# Fitting a nanobody to a copper-binding protein

How can a binder grip a surface made mostly of small and nonpolar side chains, with an arginine at its edge? Burying nonpolar atoms requires matching shapes, while covering a charge means making up for the water it loses. A copper-binding protein from Pseudomonas aeruginosa poses this problem for a nanobody.

Target sequence: MKTRYLYATLLLALTFGAQAETMPGMAMEDMQTQQAAATATAEGTVKAIAPDRASITVAHGAVPTLRWPPMTMRFKITPEQSHGLTVGDRVTFDFRVDAGAASIVAIRRQ

Starting nanobody: QVQLVESGGGLVQAGGSLRLSCVVSGSFSLILPAGWYRQAPGKQRELVAAIILDDFTFYVDSVKGRFTISKDNAKKTVYLQMNSLKPEDTADYFCNLVTLSGRIQDVWGQGTQVTVSS

Backbone model:
Amino acid sequence: MKTRYLYATLLLALTFGAQAETMPGMAMEDMQTQQAAATATAEGTVKAIAPDRASITVAHGAVPTLRWPPMTMRFKITPEQSHGLTVGDRVTFDFRVDAGAASIVAIRRQ
Amino acid sequence: QVQLVESGGGLVQAGGSLRLSCVVSGSFSLILPAGWYRQAPGKQRELVAAIILDDFTFYVDSVKGRFTISKDNAKKTVYLQMNSLKPEDTADYFCNLVTLSGRIQDVWGQGTQVTVSS
Repeated sequence: MKTRYLYATLLLALTFGAQAETMPGMAMEDMQTQQAAATATAEGTVKAIAPDRASITVAHGAVPTLRWPPMTMRFKITPEQSHGLTVGDRVTFDFRVDAGAASIVAIRRQ
Repeated sequence: QVQLVESGGGLVQAGGSLRLSCVVSGSFSLILPAGWYRQAPGKQRELVAAIILDDFTFYVDSVKGRFTISKDNAKKTVYLQMNSLKPEDTADYFCNLVTLSGRIQDVWGQGTQVTVSS
């Protein structure tokens, strides 16, 4: 009789702990990522392309949807996205901003 | 709700320095600008400096090389270091935080007066 109570109590504690970690504990990081992420479109001039082609520097115009003034910023990019780009190109691009980084979603020469 | 409290204004001689602080209570977004605006008597409020992603800054031409915006995320504070102050820098200085809560909203502080004497 006493031993069976101990097993039942232990099983309930394990079930509650796993459910709590999965639902409320992990949702905070997901919510913060969703809340902090934004997408926008900008135009500008390519000022630099990193040697590894993993980033570009663009002098872009204002981004009113994000209240960004005209700025020169670094954006993450892939080799496929950067194909054919050269310094001095005028571009139109879609980008995403999250967790301290800005990344190219789509880019094209004007 | 988000509230902003500015401090650090005052009277200073031309060529002097001041450091403005803006303490943020509530949420503190990293993807939208935090910034400083100023308004001289009879003038429209103008953007002075902004910081985005802790790394990217904007300055109006009249303050470049003299003013530095920075932030401390742990203290939820935005700073404006003002060096080589000129009489034309005399204004009310306002902290601004742009938040995204269903829509873009500006949050403003009450302002802090900076007076630069000749």

All structures and outcomes here are computed from modelled interfaces, not measured. Numbering runs sequentially along each chain, without an antibody scheme. Each mutant is built on and compared with the incumbent, the best design so far. Changes are always in the nanobody, and target residues are identified as such.

## Mutant 1

Problem: What does F58H do in CDR2?

Solution: Predicted affinity decreases. F58 rests against target P69, whereas the mutant has no reliable pose. Aromatic faces pair well with proline rings, and histidine may be too small and polar to substitute.

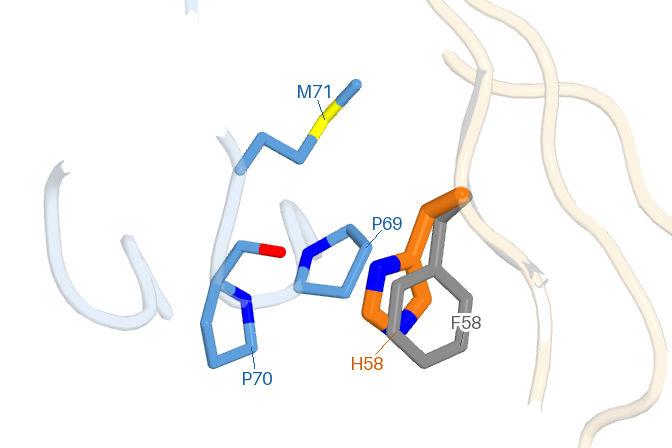
F58H on the earlier design's pose near target P69, P70 and M71, with the old side chain gray, the new orange and the target blue. In every panel, a dashed line is a polar contact in that particular model; only those that persist from model to model count as bonds in the text.

## Mutant 2

Problem: How does F58I fare?

Solution: It lowers predicted affinity, and the model cannot place the mutant confidently. Isoleucine is nonpolar but has no flat face, suggesting that target P69 needs more than hydrophobicity.

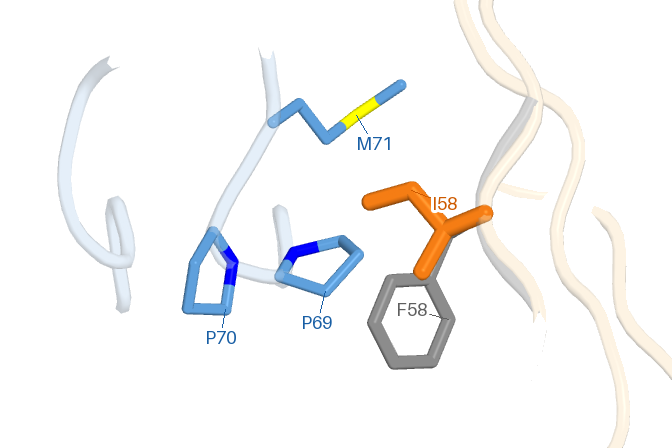
F58I on the earlier design's pose near target P69, P70 and M71.

## Mutant 3

Problem: What follows from I104S in CDR3?

Solution: Predicted affinity decreases sharply. I104 lies against target R67, and with serine the pose becomes uncertain. Arginine has a hydrocarbon stem, which a short polar side chain probably covers poorly.

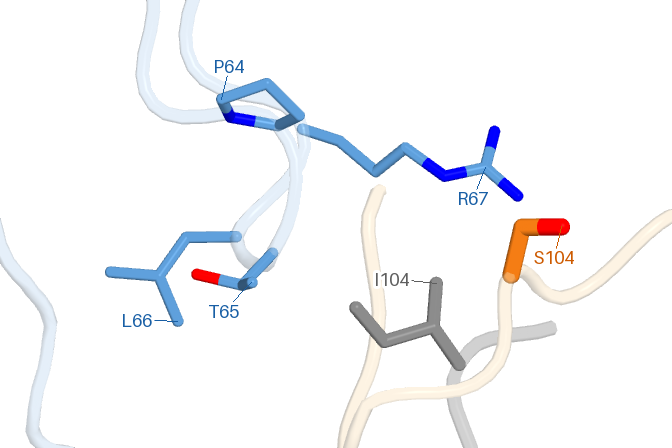
I104S on the earlier design's pose near target L66 and R67.

## Mutant 4

Problem: What is the effect of I31M/L53I, in CDR1 and CDR2?

Solution: There is a large decrease in predicted affinity. I31 touches target A36 and V97, and L53 touches target V97 and G100. No dependable pose emerges for the mutant. Both replacements are nonpolar, so shape may matter, but either could be responsible.

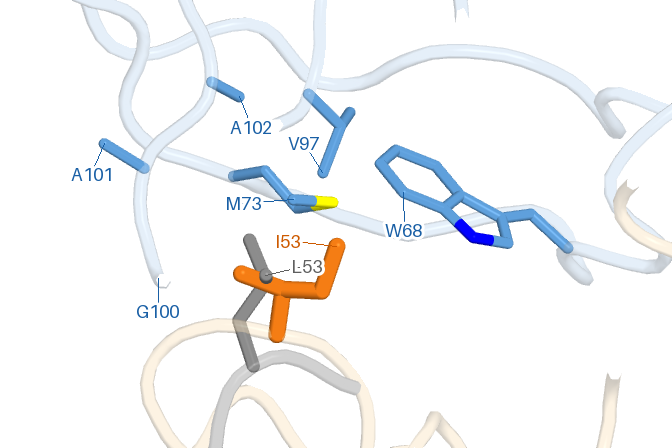
L53I on the earlier design's pose near target W68, M73, V97 and G100.

## Mutant 5

Problem: Does I52L, a swap between isomers in CDR2, matter?

Solution: Predicted affinity falls steeply. I52 fits against target W68 and M71, while the leucine mutant finds no convincing pose. Moving the branch away from the backbone may put bulk where there is little room.

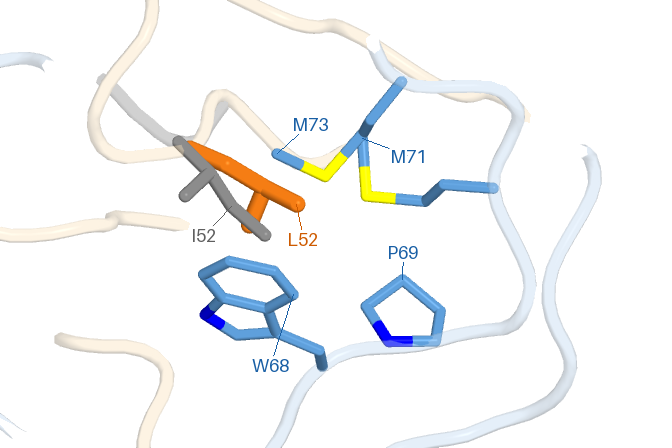
I52L on the earlier design's pose near target W68, P69, M71 and M73.

## Mutant 6

Problem: What happens with I104E?

Solution: Predicted affinity decreases greatly. Glutamate could in principle pair with target R67, but no trustworthy pose supports that. As with serine, losing isoleucine's nonpolar contact is a plausible cause.

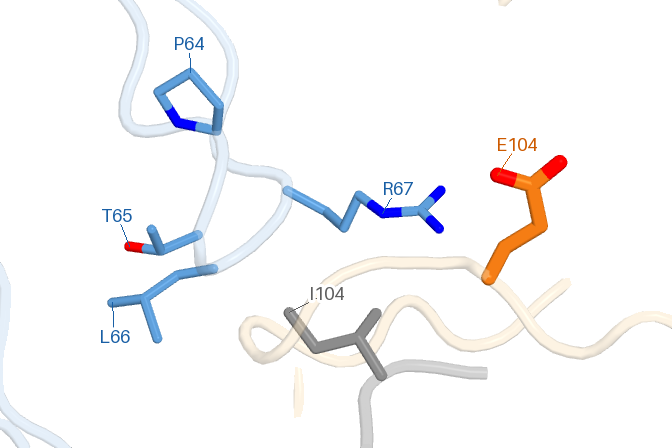
I104E on the earlier design's pose near target L66 and R67.

## Mutant 7

Problem: How does P33F/F56M, in CDR1 and CDR2, compare?

Solution: Predicted affinity increases greatly, making this the incumbent. F33 keeps proline's partners, target R67 and W68, but offers them a broader face. Position 56 trades target M73 and R74 for target M71 and M73. As the pose shifts, I52 reaches target P69, and L32 gains packing with target A38 and a backbone hydrogen bond to target W68. The gain cannot be assigned to either change alone.

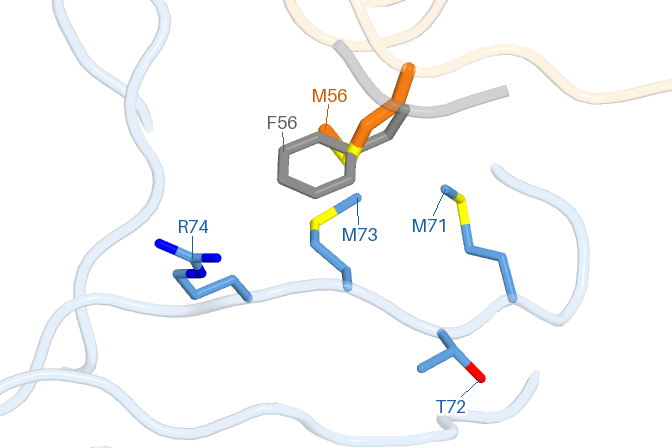
F56M near target M71, M73 and R74.

## Mutant 8

Problem: What does A34M/I52V do, in CDR1 and CDR2?

Solution: Predicted affinity is essentially unchanged, so the incumbent stays. Neither residue at 34 touches the target consistently. V52 keeps target W68 and M71 and exchanges target P69 for M73, while L100 loses target A38. The changes could be individually neutral or could offset each other.

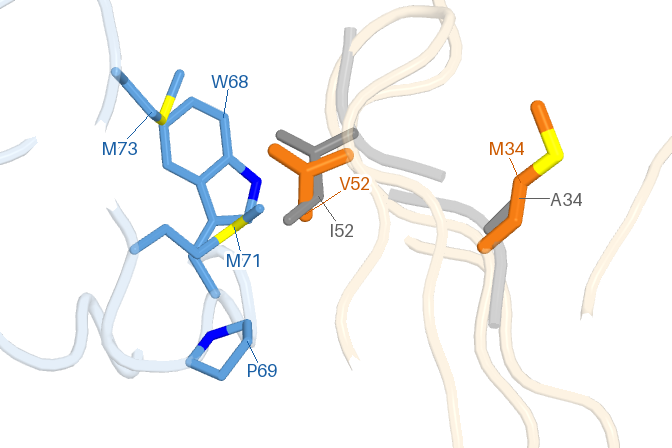
A34M/I52V, with target W68, P69, M71 and M73.

## Mutant 9

Problem: And I52V alone?

Solution: Predicted affinity increases, and I52V is carried forward. In a shifted pose, valine retains target W68 and M71 but gives up target P69. Unlike leucine, it keeps isoleucine's branch near the backbone, and its smaller size may let the surfaces settle together. A34M apparently cancels this benefit in the preceding mutant.

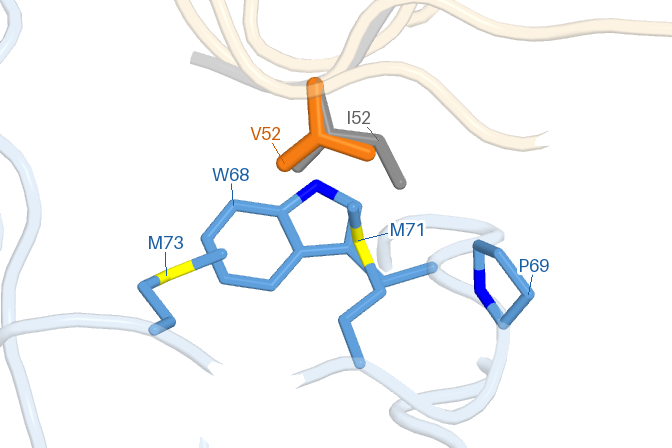
I52V near target W68, P69 and M71, with the old binder laid onto the new pose.

## Mutant 10

Problem: How does F58H behave in this background?

Solution: A large decrease in predicted affinity follows. The nanobody binds in a different pose, with H58 against target M71 instead of P69. This again suggests that phenylalanine on that proline helps position the binder.

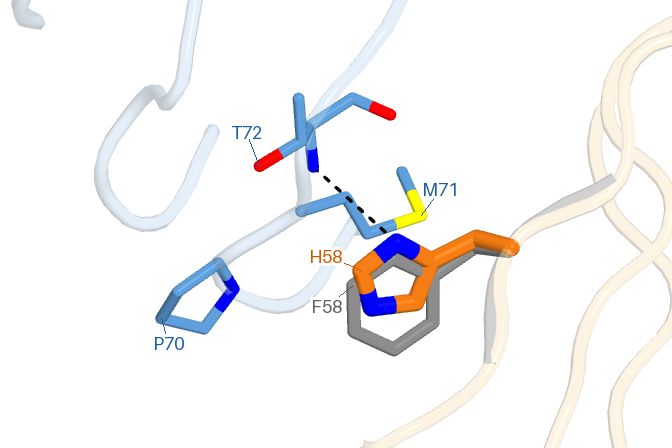
F58H near target P70, M71 and T72, with the old binder laid onto the new pose.

## Mutant 11

Problem: What comes of L32Y/D106Y, in CDR1 and CDR3?

Solution: Predicted affinity decreases sharply, and the pose is different. Y32 only grazes target L66 and W68, losing leucine's packing with target A38 and V97 and the backbone hydrogen bond to target W68. Y106 still touches target R67 but cannot form aspartate's salt bridge. Either loss could account for the result.

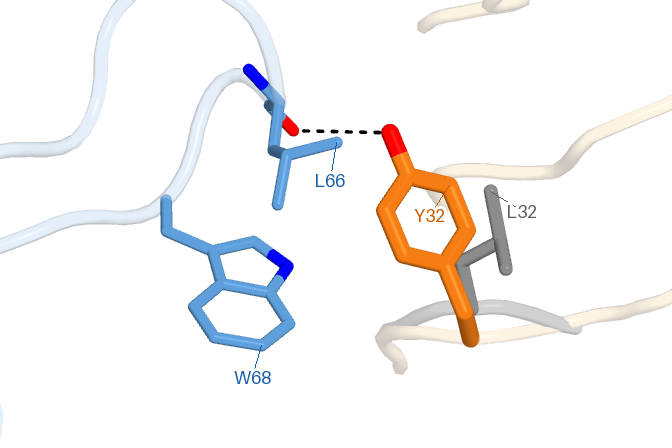
L32Y near target L66 and W68, with the old binder laid onto the new pose.

## Mutant 12

Problem: What does N96D/S101G do in CDR3?

Solution: Predicted affinity decreases, and the pose shifts. N96 scarcely meets target R67, whereas D96 packs against it and forms a salt bridge. Position 101 has no steady contact either way. The contacts do not explain the decline, though burying another charge or loosening the loop with glycine could be costly.

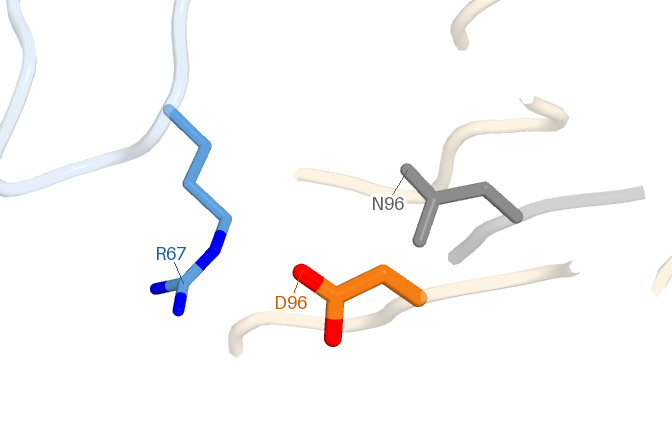
N96D beside target R67.

## Mutant 13

Problem: How does F33W/F58H fare?

Solution: Predicted affinity drops a long way. W33 leaves target R67 to lie against target W68, P69 and M71, while H58 leaves target P69 and merely brushes M71. In the shifted pose, L53 gains target G100, but L32, L47 and V98 lose target A38, P69 and L66, respectively. F58H is harmful alone, so tryptophan's own effect remains unclear.

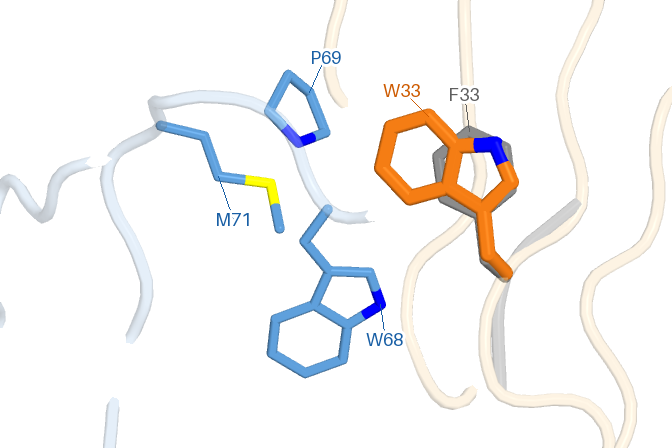
F33W near target W68, P69 and M71, with the old binder laid onto the new pose.

## Mutant 14

Problem: What is the effect of I104G/D106L in CDR3?

Solution: The pair greatly decreases predicted affinity. I104, which now packs against target A38, gives way to a glycine whose backbone hydrogen-bonds to target R67. L106 hardly reaches that arginine, and the salt bridge disappears. The pose shifts: F33 gains target P69 and M71, and V52 gains target M73, but L32 loses its hydrogen bond and its packing with target A38 and V97. The new contacts apparently cannot repay these losses.

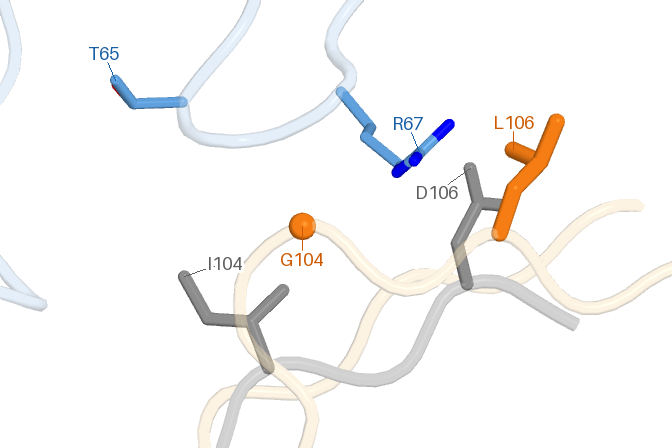
I104G/D106L near target T65 and R67, with the old binder laid onto the new pose.

## Mutant 15

Problem: Does L30I in CDR1 make a difference?

Solution: Predicted affinity holds about level, and the incumbent stays. The pose shifts, and the contact moves from target G100 to A99. This target loop seems to accept either isomer.

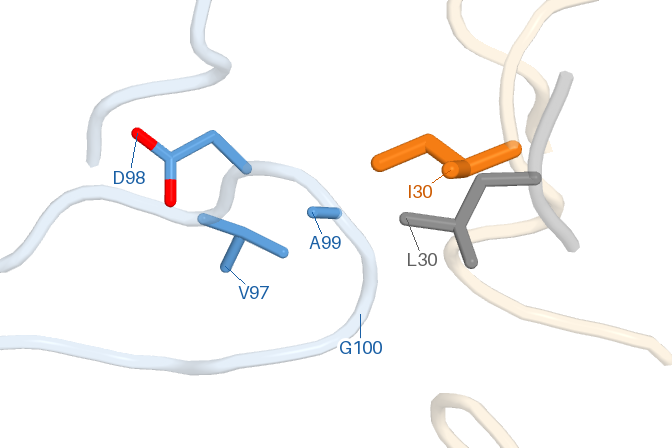
L30I near target A99 and G100.

## Mutant 16

Problem: What does S29K/M56N do, in CDR1 and CDR2?

Solution: Predicted affinity increases, and the mutant becomes the incumbent. Position 29 has no steady contact before or after. N56 keeps methionine's contact with target M73, which V52 and L53 now also reach. A shorter side chain at 56 may make room for them, although neither change is tested alone.

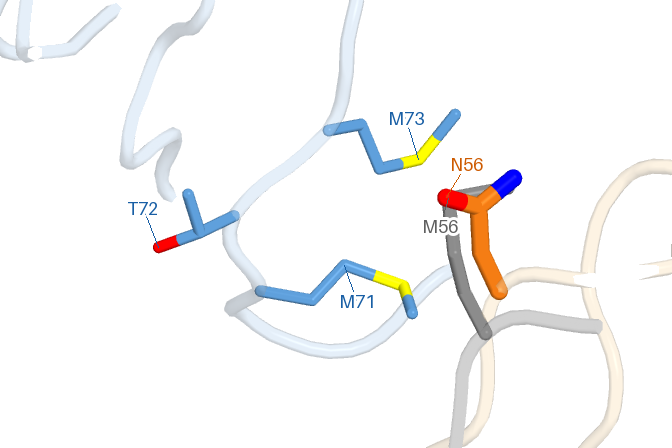
M56N near target M71, T72 and M73.

## What this target wants

The best design is mutant 16, which differs from the start by S29K/P33F/I52V/F56N. Its modelled interface is confident, and its predicted affinity is far higher.

Final nanobody: QVQLVESGGGLVQAGGSLRLSCVVSGSFKLILFAGWYRQAPGKQRELVAAIVLDDNTFYVDSVKGRFTISKDNAKKTVYLQMNSLKPEDTADYFCNLVTLSGRIQDVWGQGTQVTVSS

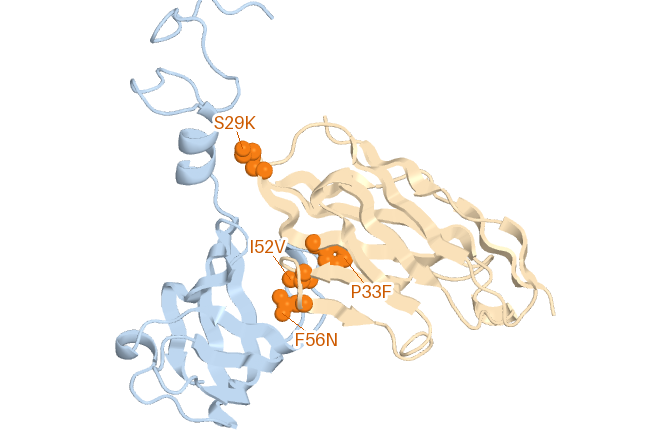
The final complex, with the target pale blue, the nanobody pale orange and side chains that differ from the start as orange spheres.

The predictions favor closely fitted nonpolar contacts along target R67 to M73. Target P69 takes F58, supported by framework L47. Target W68, M71 and M73 suit a small branched residue at 52, with valine the best tried. Beside it, L53 spans target W68, M73, V97 and A102, and position 56 accommodates a compact asparagine.

Target R67 is held by a salt bridge from D106 and packing from F33, V98 and framework W108, with F33 also covering target W68. Aliphatic L32, L100 and I104 cover target A36 to A38, and L32 adds packing with target V97 and a backbone hydrogen bond to target W68.

The predictions argue against histidine or isoleucine at 58, leucine at 52, and serine or glutamate at 104. Paired changes also counsel caution about replacing L32 or D106, and about assuming that another salt bridge to target R67 will help.